The target was a bacterial DUF5615 domain-containing protein.

Target sequence: MTIALYMDEQVPKPITTGLRQRGVDVLTVQEDNHTGVLDPILLDRATELGRVIFSQDDDFLTEAHRRQAEGINFAGVIYTHQRNVSIGDCVRDLEVIAKASNPEDCANCVYYLPL

Starting nanobody, numbered sequentially along the chain: EVQLVESGGGVVQPGGSLRLSCAASGFTLSDYPMYWYRQAAGIERELIASIHRNGRTFYVKSVKGRFTISRDNSENTMYLQMNSLRAEDTGLYYCAKTKGPYGYDDNYDEDENQYWGQGTLVTVSS

Backbone model:
């Protein structure tokens, strides 16, 4: 069972394209018609869809940590600061997580890139 | 200059074991994430396992529990121990390193940002 991803609207398109070429199930905020939606609502939406959100936005990290502290369930967050990884390394690390993890490994967790 | 040399491939029966090696030169192997890929005839290369700077390992579902990646930093060599081999594991096995360091964003096409070895052939047949 592979992990399906939900891509924050600011994620560079080459990351999404690269993941799809590698057989990773990806849905973007834009394709889901949720552009401009606040981060907590997007995290709820990703959880409703059974998808782990990928973001380069510190606000998702802050919200995930708040939920962990308060015992609020979410499907998971994968986070990186844009300066810490190349686009290619990001695609490769996301492919690793998606193909090597079960949903229970990601639930209520934050993964940091680079791995 | 970066070089990767795979070895240890061969012919084995189903249920058998092989240990592959990836000897690295021109860089310190433990400073980078390293990957194993395989390629069956007529199919594109597929990721099978990775080992990262902190020693954390990942395996795709089809090999998890059967394959183990490791490294020996004194020999600058990565290994893939393959147990319980199946016919579908037949293929050419490659190790890979990205050309860019982790850290500052390089924003470039990742398909052109890897070094590969020549590969080592694994054949699982009765």
């Amino acid at each position: 069972m592979t992990i399906a991803l939900y891509m924050d609207e600011q994620v560079p398109k080459p990351i999404t394209t690269g993941l799809r070429q590698r057989g990773v199930d990806v849905l973007t905020v834009q394709e889901d018609n949720h552009t401009g939606v606040l981060d907590p609502i997007l995290l709820d939406r990703a959880t409703e869809l059974g998808r782990v959100i990928f973001s380069q936005d510190d606000d998702f990290l802050t919200e995930a940590h708040r939920r962990q502290a308060e015992g609020i369930n979410f499907a998971g967050v994968i986070y990186t600061h844009q300066r810490n990884v190349s686009i290619g390394d990001c695609v490769r690390d996301l492919e690793v997580i998606a193909k090597a993890s079960n949903p229970e490994d990601c639930a209520n967790c934050v993964y940091y890139l680079p791995l | 200059e970066v070089q990767l040399v795979e070895s240890g491939g061969g012919v084995v029966q189903p249920g058998g074991s092989l240990r592959l090696s990836c000897a690295a030169s021109g860089f310190t192997l433990s400073d980078y994430p390293m990957y194993w890929y395989r390629q069956a005839a007529g199919i594109e290369r597929e990721l099978i396992a990775s080992i990262h700077r902190n020693g954390r390992t990942f395996y795709v579902k089809s090999v998890k529990g059967r394959f183990t990646i490791s490294r020996d930093n004194s020999e600058n060599t990565m290994y893939l121990q393959m147990n319980s081999l199946r016919a579908e594991d037949t293929g050419l096995y490659y190790c890979a390193k990205t050309k860019g360091p982790y850290g500052y964003d390089d924003n470039y096409d990742e398909d052109e940002n890897q070094y590969w070895g020549q590969g080592t052939l694994v054949t699982v047949s009765s």

The structures and binding effects described here, however plausible, were computed rather than measured.

The first variant, T98Q/D105H, was predicted to hurt binding. In the binder's CDR3 loop, Thr98 had lightly touched target Asp89 and Arg92, while Asp105 had grazed target Val85, Ser86 and Ile87. The variant could not be placed reliably on the target, so the loss went unexplained, and the starting design remained the baseline.

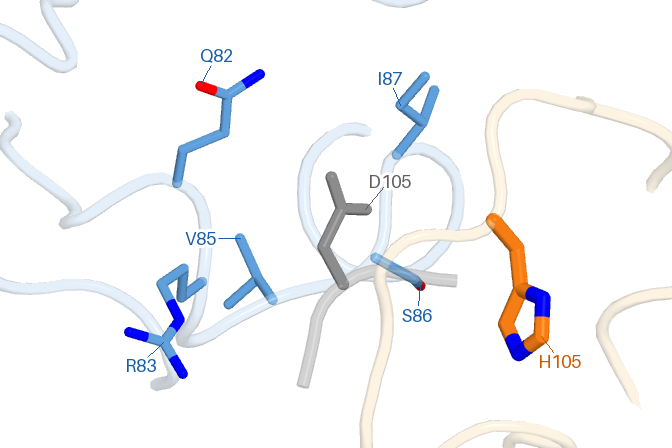
D105H beside target Val85, Ser86 and Ile87, with the old side chain in gray, the new one in orange and target residues in blue. Only one of the repeated predictions is pictured each time, with dashes for its possible hydrogen bonds; the text follows the consensus of the predictions, so the two can differ.

In the F58L/Y104D/E110D variant, the modelled interaction was weakened. Binder Phe58 had rested against target Val96, Ala100 and Leu115, binder Glu110 had formed a salt bridge with target Arg22, and binder Tyr104 had made no persistent contact. Leucine may have covered that hydrophobic patch less well, but no dependable structure was obtained to check this.

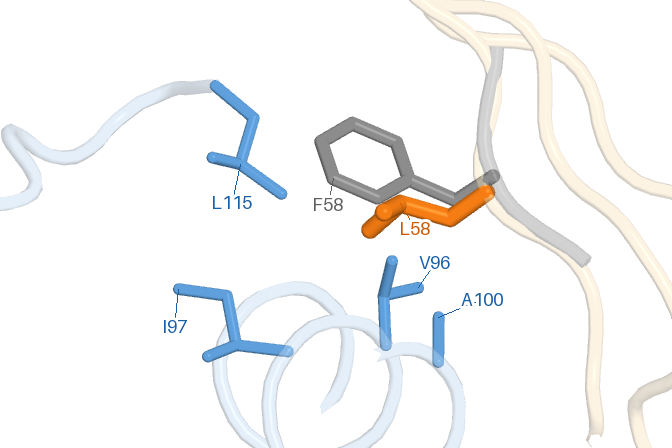
F58L with target Val96, Ala100 and Leu115.

On this prediction, H52L/P101K would make binding much weaker. Binder His52 had lain against target Leu115, and binder Pro101 had brushed target Asp89. Replacing proline could have loosened CDR3, although the new binding geometry was uncertain.

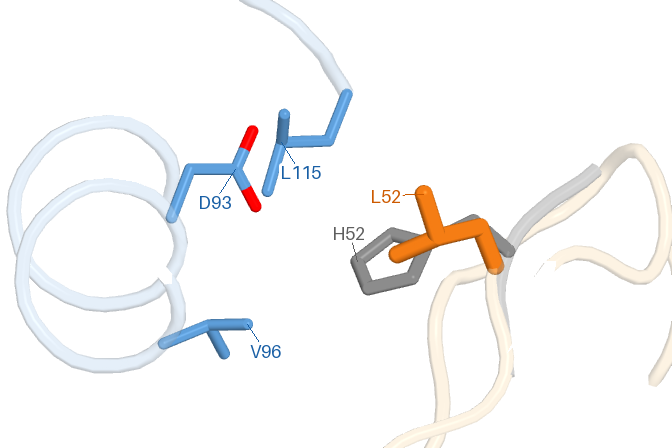
H52L with target Asp93, Val96 and Leu115.

In silico, F58Y/D109N/E110D raised affinity greatly. Binder Tyr58 kept an aromatic ring on target Val96, Ala100 and Leu115, and binder position 109 still had no stable partner. The shorter Asp110 formed salt bridges with both target Arg22 and Arg92, where glutamate had engaged only the former. Binder Asp105 gained a backbone hydrogen bond to target Ser86 and a salt bridge to target Arg92, despite approaching the like charge of target Asp89. Better seating of CDR3 probably contributed, though no single edit could be credited. This variant became the baseline.

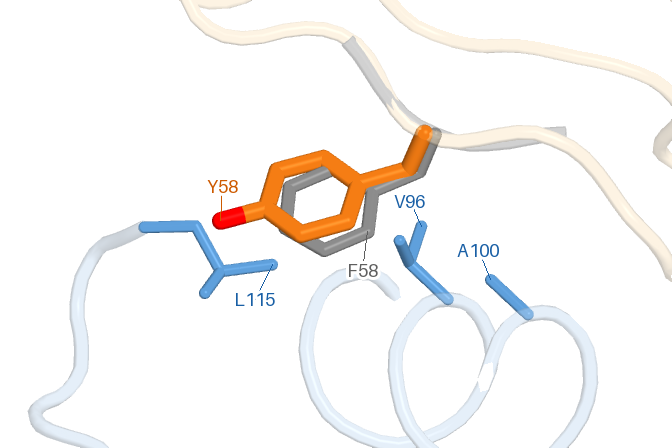
F58Y with target Val96, Ala100 and Leu115.

With S50I/H52D/N107T made, the nanobody was expected to bind far worse. Binder Ser50 and Asn107 had only skimmed target Val96 and Gly88, respectively, while binder His52 had met target Leu115. No reliable complex emerged, but a carboxylate beside that leucine, and near target Asp93, would plausibly be unfavorable.

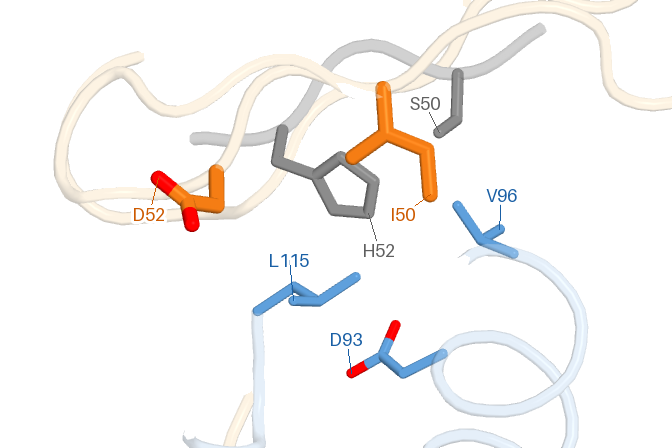
S50I/H52D with target Asp93, Val96 and Leu115.

The next variant, D31K/D105Y/D111G, was predicted to hurt binding severely. Binder positions 31 and 111 had no lasting contacts before or after. Binder Asp105 had hydrogen-bonded to target Ser86 and Gly88 and paired with target Arg92, whereas the bulky, uncharged tyrosine kept none of these links. The backbone bonds from binder Gly103 to target Asp89 and from binder Tyr108 to target Arg22 also disappeared, suggesting a wider displacement of the loop.

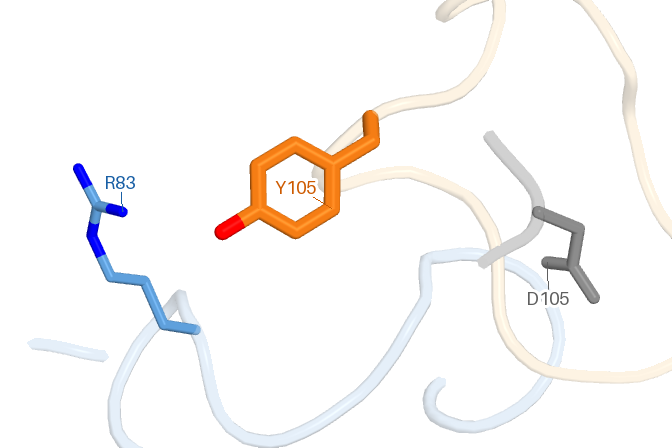
D105Y with target Arg83.

In the H52L/T98P/N113Y variant, the computed interaction was weakened. Binder Leu52 and Pro98 preserved the packing against target Leu115 and Arg92, respectively, and binder Tyr113 newly reached target Gly88. However, binder Asp105 lost its backbone bond to target Ser86 and its salt bridge to target Arg92, which may have outweighed the added contacts.

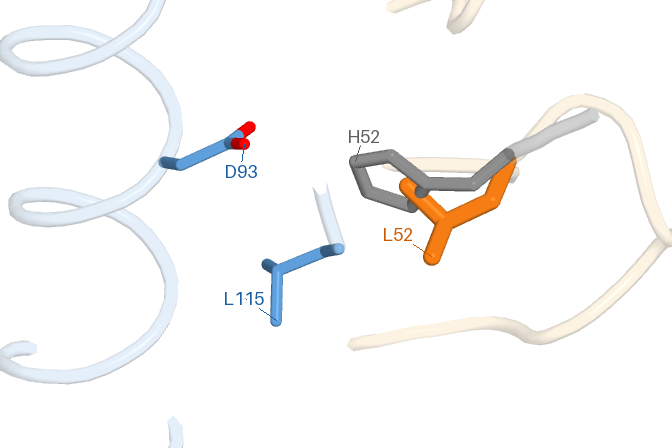
H52L with target Asp93 and Leu115.

As modelled, Y35G/S50I/Y102I would make binding much weaker. Binder Tyr35 had leaned on target Arg92, binder Tyr102 had covered target Asp89 and Pro114, and binder Ser50 had been marginal. Removing two aromatic rings probably cost packing surface, but the variant gave no trustworthy structure.

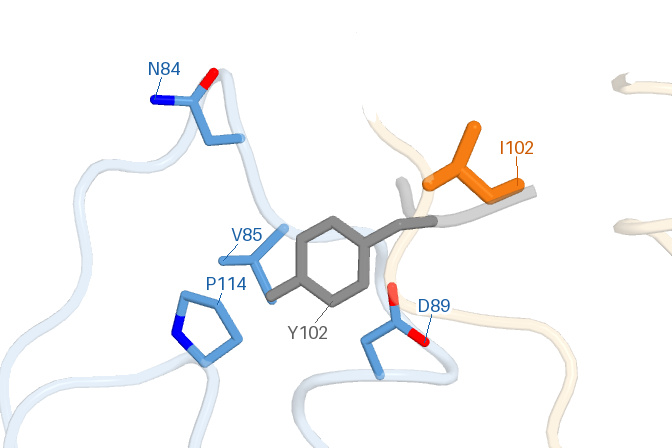
Y102I with target Asp89 and Pro114.

In silico, Y58D/D105E/Y108G left affinity about the same, and the baseline was kept. Binder Asp58 retained only target Val96, and binder Glu105 made no steady contact. Binder Gly108 gave up the ring's packing on target Pro14, Thr17, Gly18, Gln21 and Val91 but kept the backbone bond to target Arg22. Meanwhile, binder Tyr104 and Asp106 formed backbone bonds to target Ser86 and Gly88, respectively. These neighbors may have taken over the anchoring role, although the contacts did not fully explain why so much lost packing was tolerated.

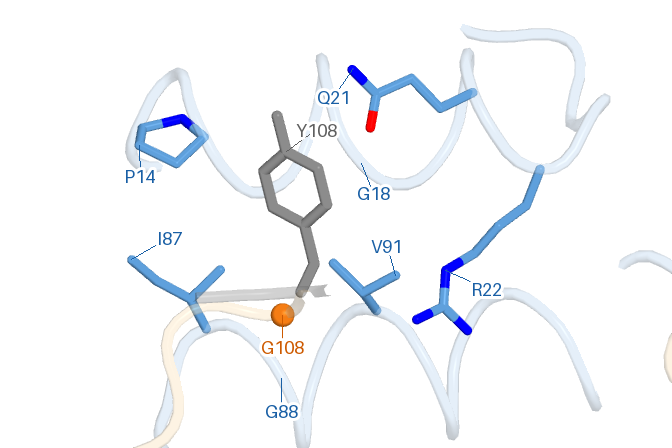
Y108G with target Pro14, Gly18, Gln21, Arg22 and Val91.

With D105Y/D106W made, the nanobody was expected to bind worse. Binder Asp106 had scarcely reached target Ile87, whereas tryptophan lay against a largely hydrophobic area including target Pro12, Ile15, Phe54 and Val85, with backbone bonds to target Gln82 and Val85. Yet binder Tyr105 lost the aspartate's polar links, and the backbone bonds from binder Lys61 to target Lys99 and binder Tyr108 to target Arg22 vanished. Extensive new packing apparently did not compensate.

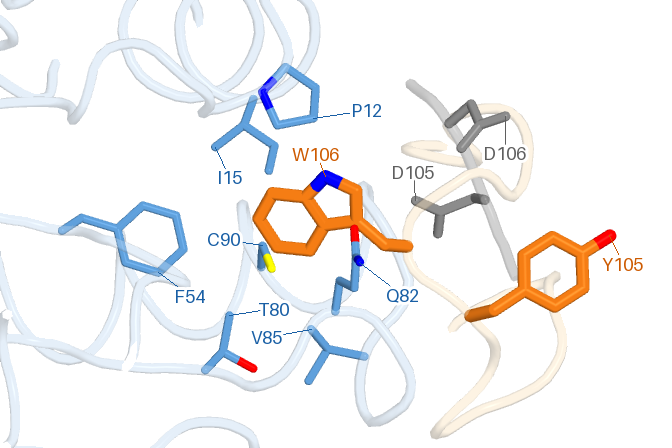
D105Y/D106W with target Pro12, Ile15, Phe54, Gln82 and Val85.

The G100A/D110R variant was predicted to help binding. Binder position 100 made no stable contact in either form, though alanine may have stiffened the loop. Binder Arg110 gave up both salt bridges and instead lay against target Arg22, as the flat ends of two arginines can do despite their like charges. Binder Asn113 gained a hydrogen bond to target Arg92 and binder Asp105 settled onto target Gly88, while binder Tyr108 left target Val91. The effects of the two edits could not be separated, and both were carried into the new baseline.

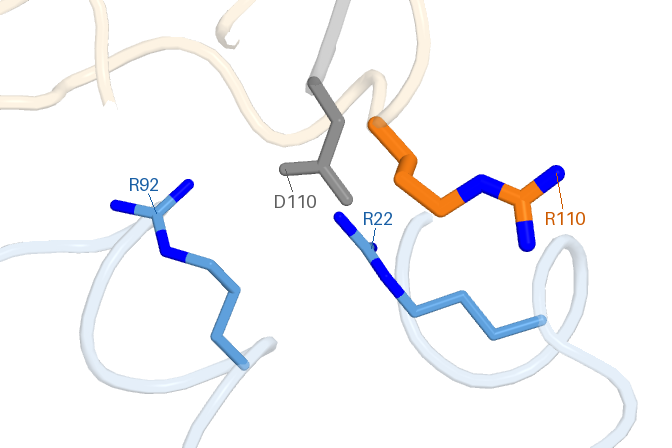
D110R with target Arg22 and Arg92.

In the D106S/N107M/N113D variant, the modelled interaction was greatly weakened. Binder Met107 gained hydrophobic contacts with target Pro14, Ile87 and Val91, but binder Ser106 had no steady partner and binder Asp113 lost the hydrogen bond to target Arg92. Binder Asp105 also lost its backbone bonds to target Ser86, Ile87 and Gly88, a likely source of the decline.

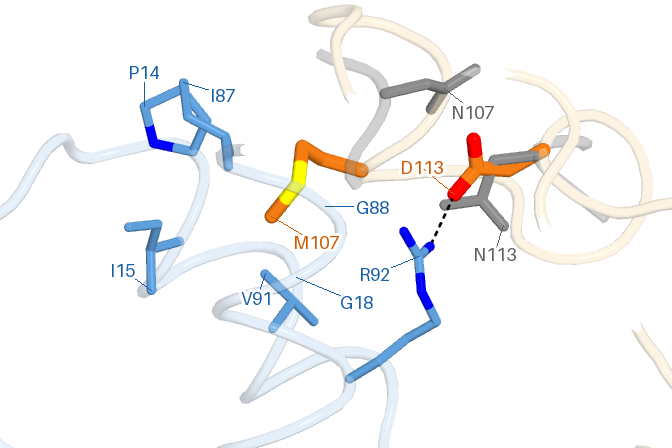
N107M/N113D with target Pro14, Ile87, Val91 and Arg92.

On this prediction, Y59F/D106E/N113D would make binding much weaker. Binder position 59 stayed in glancing contact with target Lys99 and Ala100, and binder Glu106 lost a faint contact with target Ile87. Binder Asp113 formed a salt bridge with target Arg92, but backbone bonds from binder Gly103 to target Asp89 and from binder Asp105 to target Ser86 and Ile87 were lost. The charge pair seemed to be worth less than the backbone fit.

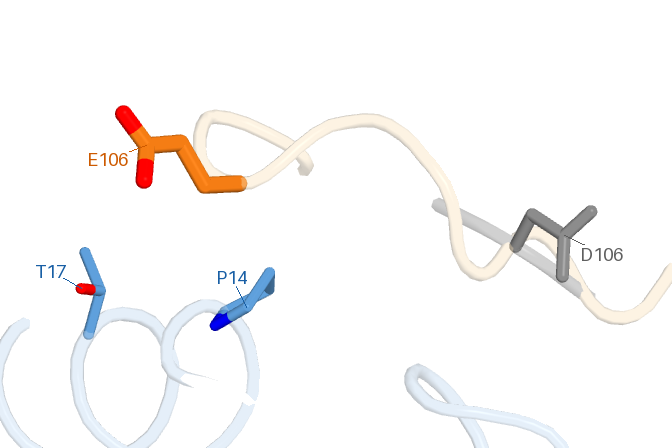
D106E with target Pro14 and Thr17.

With Y35Q/Y59W/N113S made, the nanobody was expected to bind far worse. Binder Tyr35 and Asn113 had both engaged target Arg92, by packing and hydrogen bonding respectively, while binder Tyr59 had been peripheral. Changing two partners of that arginine may have been costly, although the complex could not be modelled with confidence.

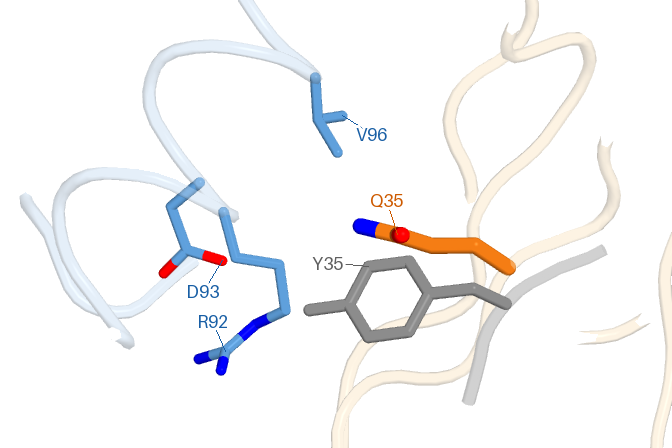
Y35Q with target Arg92, Asp93 and Val96.

The G103N/Y108T variant was predicted to hurt binding sharply. Binder Asn103 lost glycine's backbone bond to target Asp89 and merely grazed target Ser86. Binder Thr108 kept the backbone bond to target Arg22 but none of the ring's packing, and binder Asp105 lost its backbone bonds to target Ile87 and Gly88. Because the earlier variant containing Y108G had tolerated loss of the ring, disturbance around binder positions 103 to 105 was the likelier cause.

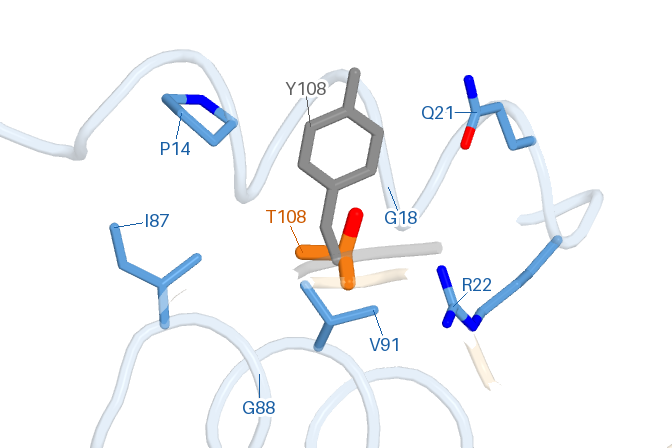
Y108T with target Pro14, Gly18, Gln21 and Arg22.

In the Y58R/Y59F/Y104W variant, the computed interaction was greatly weakened. Binder Tyr58 had covered target Val96 and Leu115, whereas binder Tyr59 and Tyr104 had made only light contacts. Without a credible structure of the variant, the loss could not be assigned to the added charge, the added bulk or the missing hydroxyls.

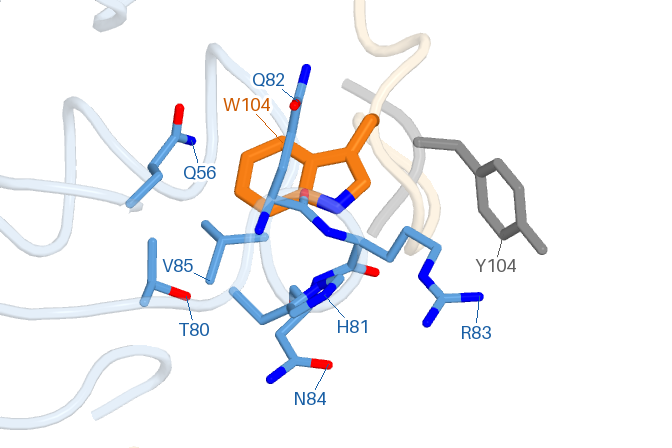
Y104W with target Gln56 and the stretch from Thr80 to Val85.

In silico, D105M/R110W lowered affinity greatly. Binder Trp110 exchanged contact with target Arg22 for target Gly18, Gln21 and Val91, while binder Tyr108 lost target Pro14, Thr17 and Gly18, suggesting that the rings competed for one surface. Binder Met105 only brushed target Ser86, retaining neither the aspartate's backbone bonds nor its salt bridge.

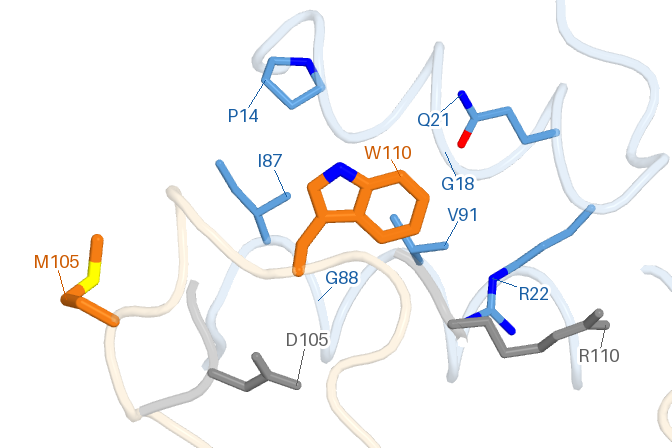
D105M/R110W with target Gly18, Gln21, Arg22, Gly88 and Val91.

With D105Y/N109D/N113Y made, the nanobody was expected to bind far worse. Binder Tyr105 kept just a faint contact with target Ser86, and binder Asp109 and Tyr113 had no stable partners, so two polar links to target Arg92 were gone. Binder Tyr108 also lost packing. A new hydrogen bond from binder Tyr102 to target Asp93 appeared insufficient to offset these losses.

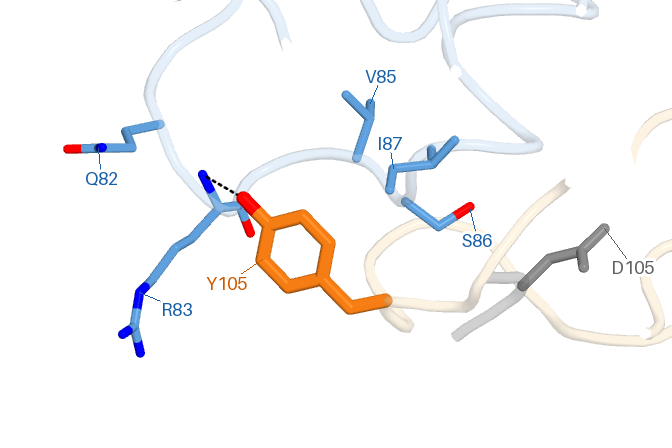
D105Y with target Val85, Ser86 and Ile87.

The best design overall carried F58Y/G100A/D109N/E110R relative to the start. It was predicted to bind far better than the starting nanobody, and its interface was modelled with confidence.

Final sequence: EVQLVESGGGVVQPGGSLRLSCAASGFTLSDYPMYWYRQAAGIERELIASIHRNGRTYYVKSVKGRFTISRDNSENTMYLQMNSLRAEDTGLYYCAKTKAPYGYDDNYNRDENQYWGQGTLVTVSS

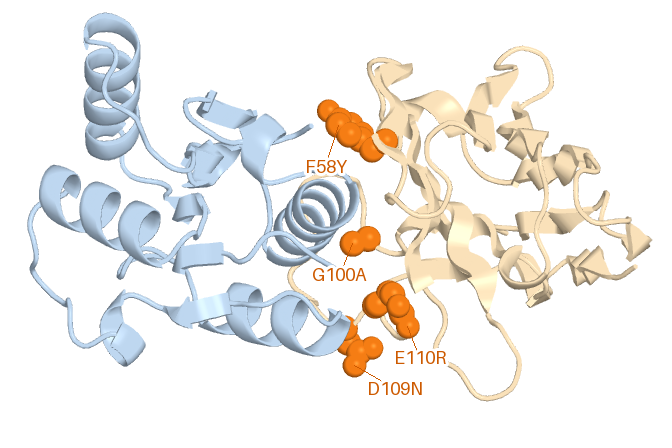
The whole final complex, with the target in pale blue, the binder in pale orange and the side chains that differ from the start as orange spheres.

Overall, the predictions favored a CDR3 whose backbone hydrogen-bonded to the target from Ser86 to Asp89, best achieved with glycine at binder position 103 and aspartate at 105. Target Arg92 was held by that aspartate, by the amide of binder Asn113, and by packing from binder Tyr35 and Thr98. Binder Tyr108 and Arg110 covered the target helix from Pro14 to Arg22, although the ring at 108 was dispensable in one combination. The hydrophobic patch at target Val96 and Leu115 suited binder Leu47, His52 and an aromatic residue at 58, though aspartate at 58 was tolerated in that same combination. Binder Val60 added packing on target Lys99, and binder Lys61 added hydrogen bonds to target Ser101 and Asn102.

Since every variant combined edits, these preferences remained inferences. The predictions disfavored variants that put bulky residues at binder position 105 or replaced binder Tyr35, His52, Asp106 or Asn113. Above all, they disfavored new hydrophobic contacts or salt bridges gained at the expense of the CDR3 backbone bonds to the target's Ser86 to Asp89 stretch.